# An antibody Fv against a Sel1 repeat protein

The binder covers a largely helical surface of a Sel1 repeat family protein from Mesosutterella multiformis. Leucines and other nonpolar side chains lie along these helices, interspersed with polar and charged groups.

Target sequence: MNGKLGDEMKKDGIPFLEKAAEANDPYGTLNFGLAYLSGTVIALDREKGKALVKKAADLGSDDAASMLESLA

Starting Fv: VH: QVQLQESGPGLVKPSETLSLTCTVSGGSIESSYRSWIRQPPGKGLEWIGYIDNSGSTNYNPSLKSRVTISVDTSKKQFSLKLSSVTAADTAVYYCARDLNLFANPLISIWGQGTMVTVSS VL: QSALTQPASVSGSPGQSITISCTGTSSDVEDLDFVSWYQQHPGKAPKFMIYDPPDGTSGVSNRFSGSKSGNTASLTISGLQAEDEADYYCSSRDGDVPFAFGGGTKLTVL

A model of the two together, with the target as the first chain:
């Protein structure tokens, strides 16, 4: 496994995360939010990223809930 | 809230198999990668391996020949077996949830940890 | 054996800023794209702190920030407080190893 997924391959994963978020999948919604917060594959967008992490928590992601407690 | 709890024998004899179970409560076992991590007393963290959402495993190369990670979704459990243990395997063992964003580790939730001592 | 190198210890006084580094052994910069940081207080399990990098510009209350330059990621703690005294670990993919932790850094608040 090449740990260096090219930027193009990582960007190819973004549509899957977006579709998962649109389908209200908690895992995909969280990961989409984290992609925005990291700013390494897609442009950094803190407000959108935080909103997606909160949405994932509302959808039942305990991972997201735990992260919101840590960020407080 | 999801909680992870390790269980298994705290004392294992050399050359035997260390066997631990992680029980997931309050949430889904299938929403993240299932990882095992250990920490020898007074030392750093060492990743052991994970089992991903498709059931495929990936192990630390230094341990790969001795490690088996498996999942039982009906019991909301996943397990670690580490064969042929020595004193070097004495550690606190953690089960964990790993989001694995873009193939990079991100441990979102850790178990409490369980001490396993390998002693003759 | 850790593929990520961290200093064994760092120290600072209350109110100061300190930085903890995490350097990969590979020459490939992309191996550290998504560095995660964990805090561990004595006797407790580690916990996730940040996913590189958080918003530091508006964060009067956000004292932890991550950054990356080349093959080195950094965790900066500003406004150092006594409760920040803990062990800190980084994690990332490093080359063909899908999951590596740094060796850990003990932060002492003087």
């Amino acid at each position: 496994m090449n740990g260096k997924l090219g930027d193009e391959m990582k960007k190819d994963g973004i549509p899957f995360l977006e579709k998962a978020a649109e389908a209200n999948d908690p895992y995909g919604t969280l990961n989409f939010g984290l992609a925005y917060l990291s700013g390494t594959v897609i442009a950094l967008d803190r407000e959108k990223g935080k909103a997606l992490v909160k949405k994932a928590a509302d959808l039942g992601s305990d991972d997201a809930a735990s992260m919101l407690e840590s960020l407080a | 809230q999801v909680q992870l709890q390790e269980s298994g024998p705290g004392l294992v004899k050399p050359s035997e198999t260390l066997s631990l179970t992680c029980t997931v409560s309050g949430g889904s076992i299938e929403s993240s990668y299932r990882s095992w991590i250990r920490q020898p007393p007074g030392k750093g963290l060492e990743w052991i391996g994970y089992i991903d959402n498709s059931g495929s495993t990936n192990y630390n190369p230094s341990l790969k020949s001795r490690v088996t990670i498996s999942v039982d979704t009906s019991k909301k459990q996943f397990s670690l077996k580490l064969s042929s243990v020595t004193a070097a395997d004495t550690a606190v063992y953690y089960c964990a949830r790993d989001l694995n964003l873009f193939a990079n580790p991100l441990i979102s939730i850790w178990g409490q940890g369980t001490m396993v001592t390998v002693s003759s | 054996q850790s593929a990520l190198t961290q200093p064994a210890s760092v120290s600072g006084s209350p109110g100061q800023s300190i930085t903890i580094s995490c350097t990969g052994t590979s020459s490939d910069v992309e191996d550290l794209d998504f560095v995660s940081w964990y805090q561990q207080h004595p006797g407790k399990a580690p916990k996730f702190m940040i996913y590189d990098p958080p918003d530091g510009t508006s964060g009067v209350s956000n004292r932890f920030s991550g950054s990356k330059s080349g093959n080195t990621a950094s965790l900066t703690i500003s406004g150092l407080q006594a409760e920040d005294e803990a062990d800190y670990y980084c994690s990332s993919r490093d080359g063909d190893v899908p999951f590596a932790f740094g060796g850990g850094t003990k932060l002492t608040v003087l």

All structures and binding effects described here are computed, so however plausible, they remain unmeasured predictions. Numbering runs sequentially along each chain, with no antibody scheme. Binder residues carry VH or VL, and all others belong to the target.

At the start, CDR-H3 supplies most of the interface. VH L99, VH L101 and VH F102 rest on a nonpolar stretch that includes target I14, L17, L30 and L34, while VH R97 forms a salt bridge with D63. Each mutant is made from, and compared with, the working design, meaning the best so far.

## VH L101->F / VH S108->L / VL P54->S

Q: Do these mutations leave the binder's affinity intact?

A: No, predicted affinity actually increases, and this becomes the working design. VH L101 lies against target N31 and L34, whereas the larger phenylalanine covers L34 and A35. VH 108 trades a hydrogen bond to D63 for leucine packing that extends to M67. In CDR-L2, VL 54 only grazes the target before and after. Better nonpolar coverage is a likely reason, but the pose shifts and no single mutation can take the credit.

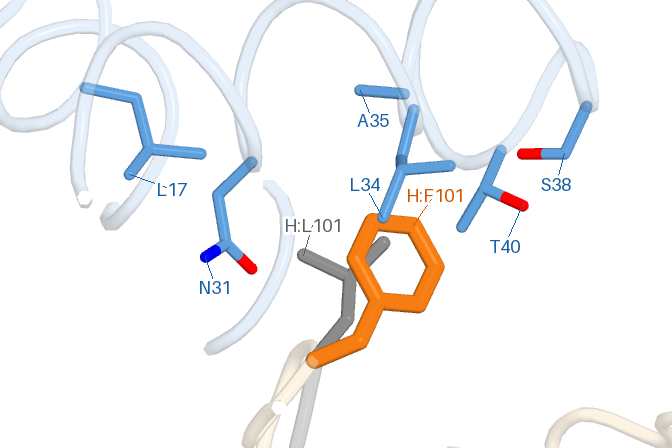
VH L101->F is shown with the old side chain gray, the new one orange and target residues, including N31, L34 and A35, blue. The close-ups each come from a single predicted structure, whose polar contacts are dashed; only those that persist from model to model count as bonds in the text.

## VH L99->H

Q: Does VH L99->H weaken binding?

A: No, it is predicted to strengthen it, and the histidine is kept. This CDR-H3 leucine touches target Y27, L30 and L34. Histidine retains Y27 and L30, reaches M67, and hydrogen-bonds to N31 and D63. Its ring can both pack and pair with polar groups, which probably suits this mixed site.

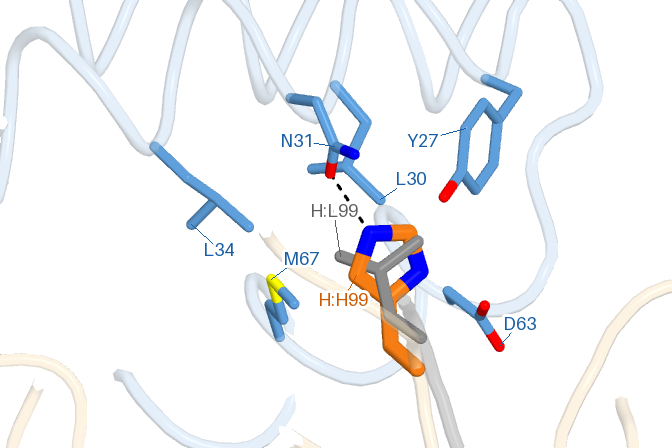
VH L99->H is shown among target Y27, L30, N31 and D63.

## VH F102->A / VL D52->S

Q: Is this mutant a gain or a loss for binding, in your view?

A: Seemingly a loss, as modelled, so it is set aside. VH F102 nestles against target L5, K10, I14, L17 and T40. Alanine gives up that packing, and new backbone hydrogen bonds to G6 and E8 in a shifted pose apparently do not compensate. VL 52 loses only faint contact with L37 and R46, making the missing ring the likelier cause.

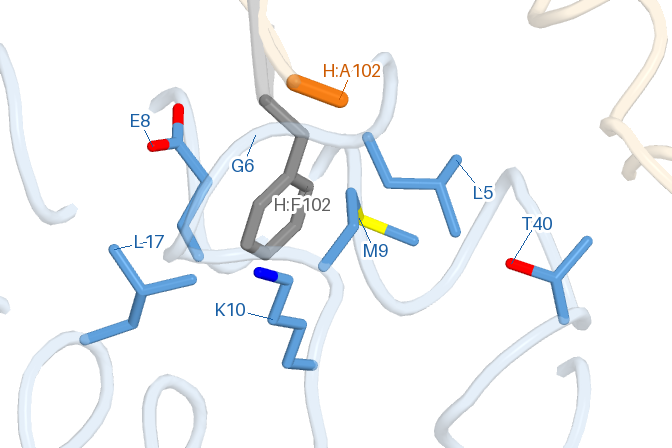
VH F102->A is shown near target L5, G6, E8, K10 and L17.

## VH Y50->N / VL F34->M

Q: If these mutations went into the binder, would the complex be more or less stable?

A: About equally stable, by prediction, and the working design stays. VH 50, in CDR-H2, has no lasting target contact in either form. In CDR-L1, VL F34 leans on target S38, while methionine merely brushes K10. The binder shifts and gains backbone hydrogen bonds to D62 and S70, which may offset the lost packing.

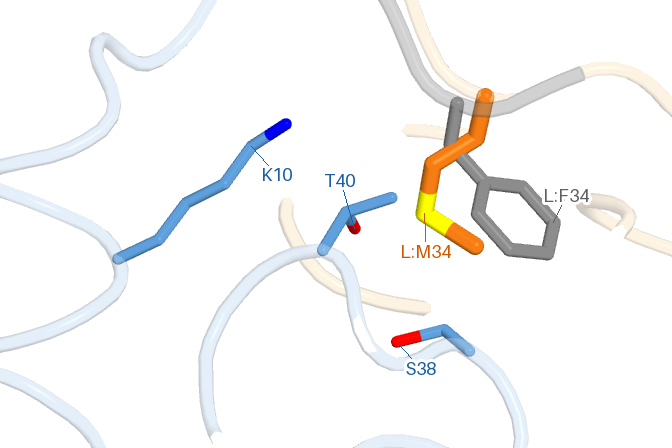
VL F34->M is shown beside target K10, S38 and T40.

## VH A103->T / VL D33->Q / VL D55->E

Q: Does affinity survive these mutations intact?

A: No, computed affinity drops, and they are not kept. VL D33, in CDR-L1, touches target K4 and forms a salt bridge with K10, which neutral glutamine cannot replace. VH 103 loses its contact with L5, and VL 55 its slight approach to K50. Removing a negative charge beside these lysines plausibly hurts, although the other mutations and a shifted pose cloud the cause.

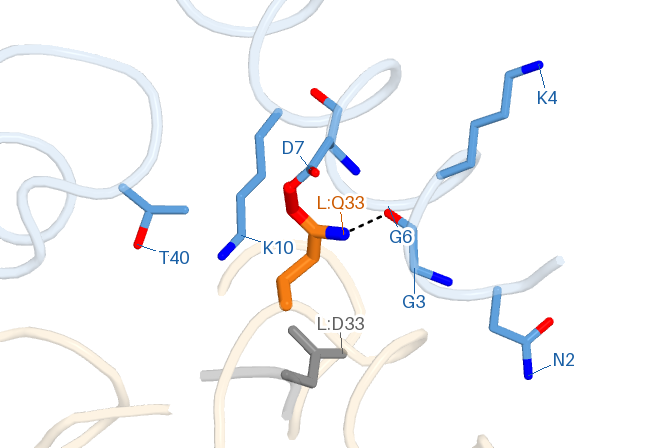
VL D33->Q is shown near target K4, D7 and K10.

## VH N100->I

Q: Does VH N100->I weaken binding?

A: No, modelled binding looks unaffected, and asparagine stays. This CDR-H3 position hydrogen-bonds to target Y27 and N31 through its backbone, and isoleucine does likewise. A backbone interaction can outlast a change of side chain, which probably explains the tolerance.

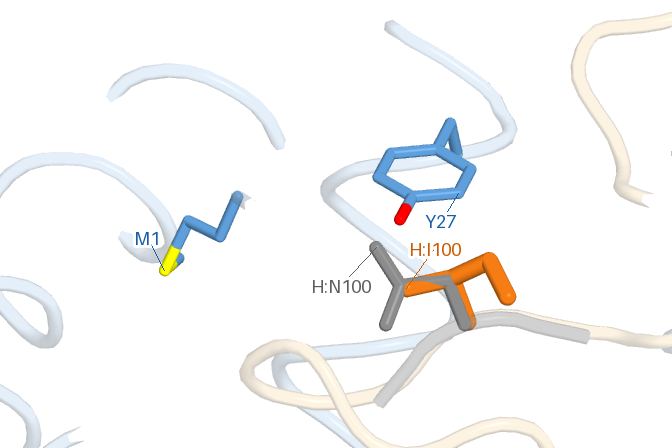
VH N100->I is shown with target M1 and Y27.

## VH F102->Y / VL D33->Y

Q: Would you call this mutant a gain or a loss for binding?

A: A large predicted loss, so it is discarded. In a shifted pose, VH Y102 keeps target L17 and meets G6 and M9, but leaves L5, K10, I14 and T40. VL Y33 hydrogen-bonds to D7 in place of the K10 salt bridge. A hydroxyl may be unwelcome in the nonpolar patch, and the lost charge may add to the cost, but the effects cannot be separated.

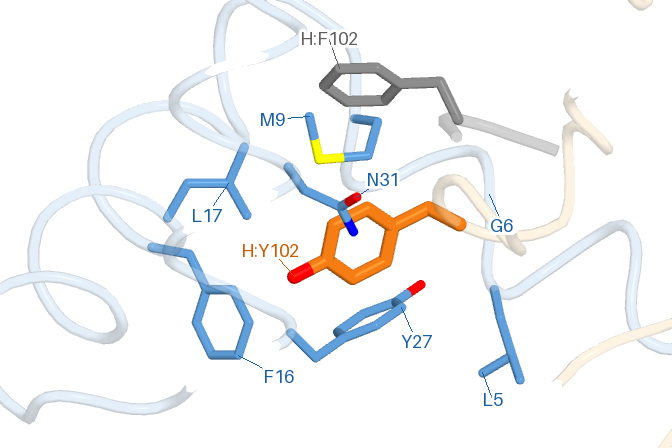
VH F102->Y is shown near target G6, M9 and L17.

## VH F102->G

Q: With VH F102->G in the binder, would the complex be more or less stable?

A: Less stable, by prediction, so phenylalanine remains. Glycine only skims target L5, G6, M9 and N31, the packing against I14 and L17 disappears, and the binder moves. This lone mutation shows that the phenylalanine matters in the model, presumably by burying nonpolar surface. Glycine may also loosen the loop.

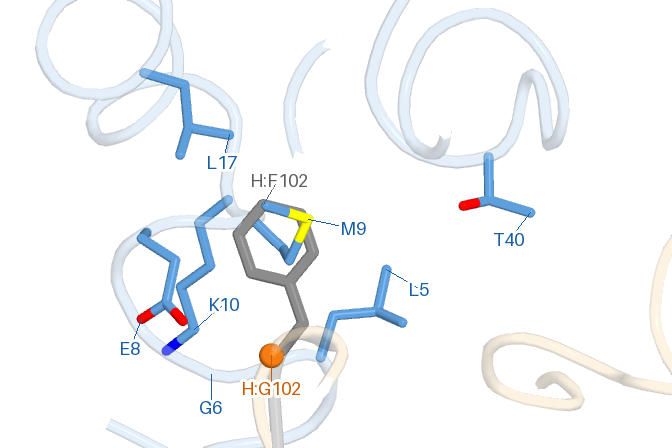
VH F102->G is shown amid target L5, M9, K10 and L17.

## VH H99->R / VH F102->E

Q: Does this pair leave the binder's affinity intact?

A: No, predicted affinity drops sharply, and the pair is rejected. The mutant cannot be placed reliably on the target, so there are no new contacts to interpret. Arginine may be too long for the histidine's niche by target N31 and D63, and glutamate would bring a charge to nonpolar I14 and L17.

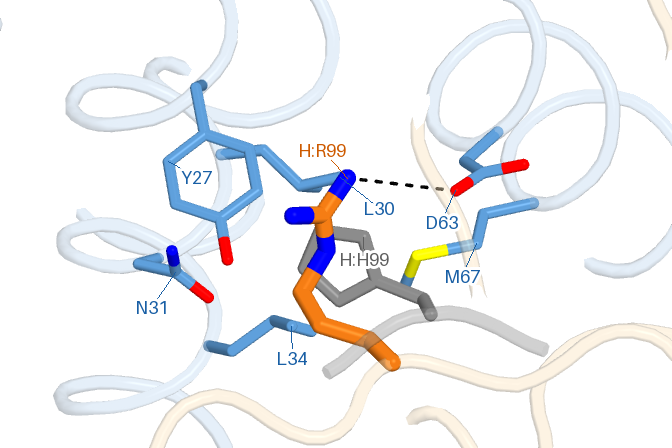
VH H99->R is shown with target Y27, N31, D63 and M67.

## VL P53->Q / VL R93->N

Q: Do these mutations weaken binding?

A: No, they are predicted to strengthen it greatly, and both enter the working design. VL P53, in CDR-L2, touches target L71. In the new pose, glutamine lies against L44 and hydrogen-bonds to the backbone of S38, while its own backbone bonds with L37 and R46. In CDR-L3, VL 93 lets go of G3 and K4. Proline restricts the backbone and lacks an amide hydrogen, so replacing it plausibly lets CDR-L2 settle against this helix end. Neither mutation is tested alone, however.

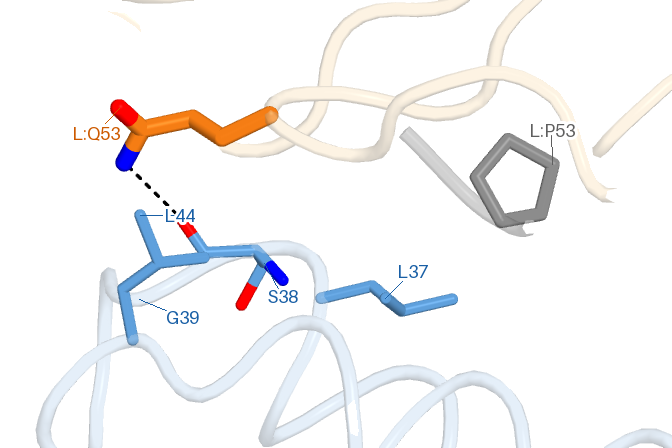
VL P53->Q is shown by target L37, S38 and L44, with the old binder laid onto the new pose.

## VH E30->R

Q: In your view, is VH E30->R a gain or a loss for binding?

A: Seemingly neither; the prediction is a wash, and glutamate stays. VH E30, in CDR-H1, hydrogen-bonds to the backbone of target D63 but sits near its negative charge. Arginine, which just grazes Y27, removes both the bond and the repulsion, and these changes may cancel.

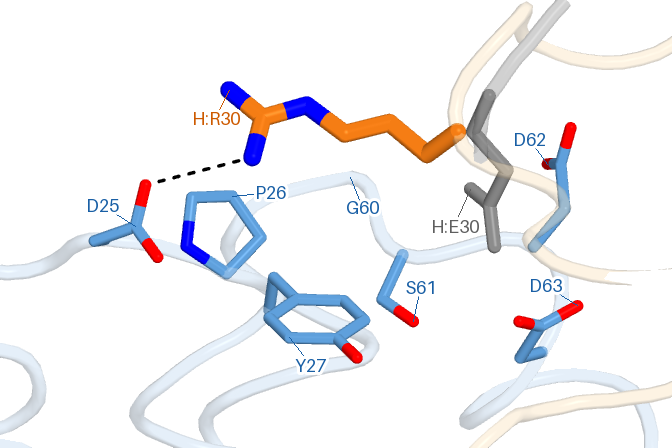
VH E30->R is shown near target Y27, D62 and D63.

## VH H99->S / VL D55->H / VL G95->S

Q: Would these mutations make the complex more or less stable?

A: Much less stable, as computed, so none is kept. Serine at VH 99 still touches target D63 but loses the histidine's hydrogen bonds and its packing against Y27 and L30. VL 55 forfeits contact with R46 and a salt bridge to K50, while VL S95, in CDR-L3, scarcely reaches K4. The losses at VH 99 and VL 55 probably dominate, in unknown proportions.

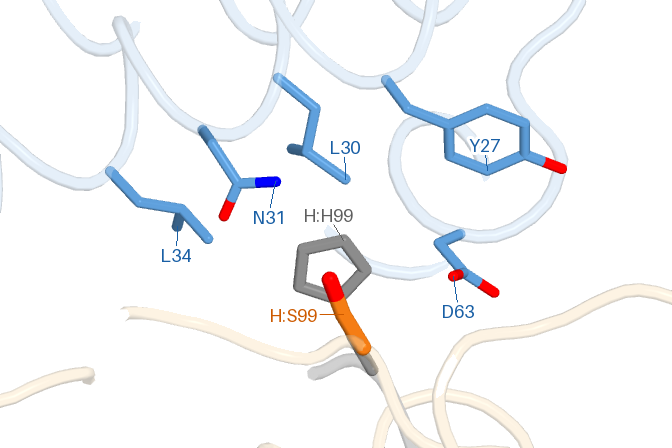
VH H99->S is shown among target Y27, L30, N31 and D63.

## VH G27->H

Q: Does VH G27->H leave affinity intact?

A: Yes, predicted affinity is intact, and the working design is unchanged. Either residue at this CDR-H1 position only brushes target D62. Neighbouring VH S28 swaps a backbone hydrogen bond to D62 for packing. The added ring seems to find little to engage at this edge.

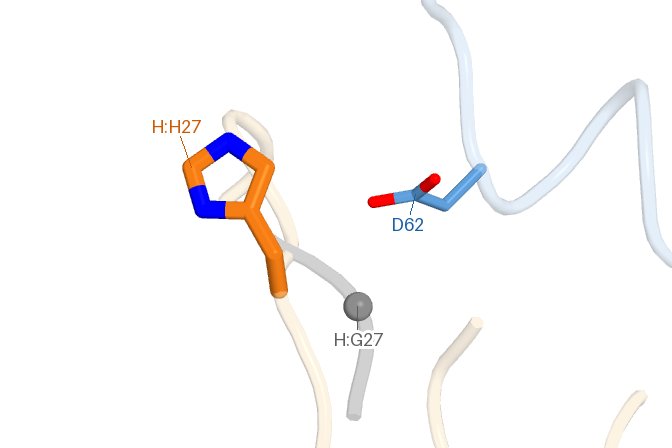
VH G27->H is shown beside target D62.

## VL Y51->F / VL S58->D

Q: Does this pair weaken binding?

A: No, computed binding looks unaffected, and the pair is not carried forward. At framework position VL 51, phenylalanine keeps the tyrosine's contacts with target L34, L37 and S38, though not M67, suggesting that the ring matters more than the hydroxyl. VL 58 remains on the fringe near A72. New CDR-L2 hydrogen bonds to S38 and K50 may balance the reduced coverage of M67.

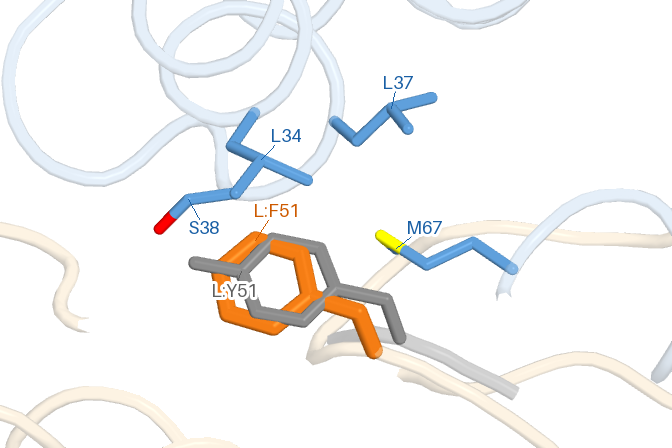
VL Y51->F is shown with target L34, L37, S38 and M67.

## VH N100->Y / VL Q53->V / VL T57->L

Q: Would you judge this mutant a gain or a loss for binding?

A: Seemingly a large loss, as modelled, and the working design stands. VH Y100 preserves the backbone bond to target Y27. VL V53 loses the glutamine's hydrogen bonds with L37, S38 and R46, and VL L57 loses the threonine's packing against K50 and L68. The damage probably centres on CDR-L2, where branched, nonpolar valine is a poor stand-in for glutamine, though its share is not isolated.

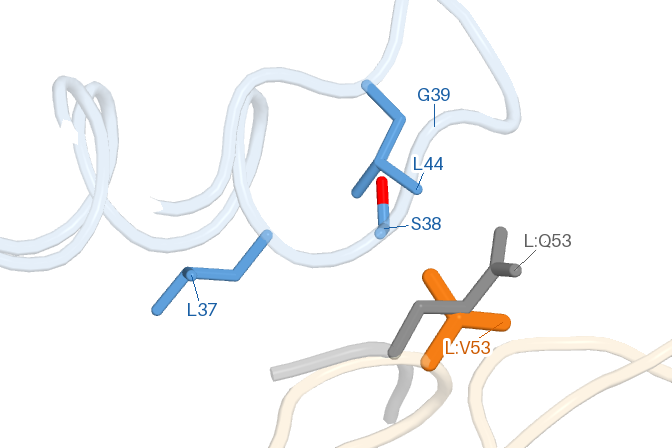
VL Q53->V is shown by target L37, S38, G39 and L44.

## The resulting design

The best design carries VH L99->H / VH L101->F / VH S108->L / VL P53->Q / VL P54->S / VL R93->N. It is predicted to bind far better than the starting Fv, and its interface is modelled with confidence.

Final Fv: VH: QVQLQESGPGLVKPSETLSLTCTVSGGSIESSYRSWIRQPPGKGLEWIGYIDNSGSTNYNPSLKSRVTISVDTSKKQFSLKLSSVTAADTAVYYCARDHNFFANPLILIWGQGTMVTVSS VL: QSALTQPASVSGSPGQSITISCTGTSSDVEDLDFVSWYQQHPGKAPKFMIYDQSDGTSGVSNRFSGSKSGNTASLTISGLQAEDEADYYCSSNDGDVPFAFGGGTKLTVL

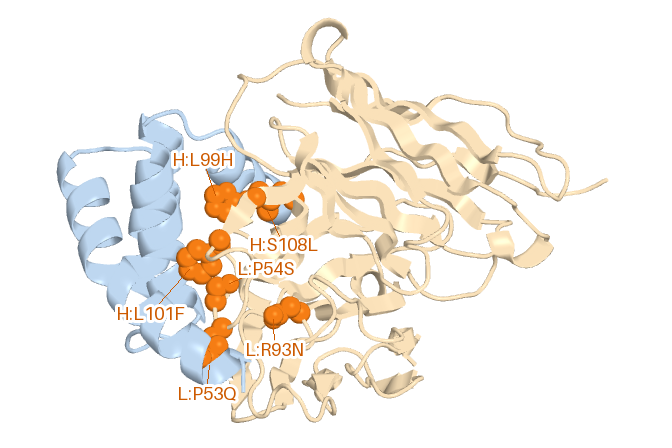
The whole complex is shown with the target pale blue, the binder pale orange and side chains that differ from the start as orange spheres.

## What this target wants from a binder

In CDR-H3, the predictions favor histidine at VH 99, bonding to target N31 and D63, and phenylalanine at VH 102, covering I14 and L17. Single mutations support both. Nonpolar VH F101 and VH L108, against L34 and M67 respectively, are supported only as part of a group.

In the light chain, the evidence comes from combined mutations. It favors hydrogen-bonding glutamine at VL 53, beside target L37 and S38, and aspartates at VL 33 and VL 55, facing K10 and K50.

VH 27, VH 30 and VH 100 each tolerate a substitution without predicted gain. The predictions argue against shrinking VH 102 and, less directly, against making it polar, replacing VH H99 with serine or arginine, removing those aspartates, or stripping CDR-L2 of its hydrogen bonds.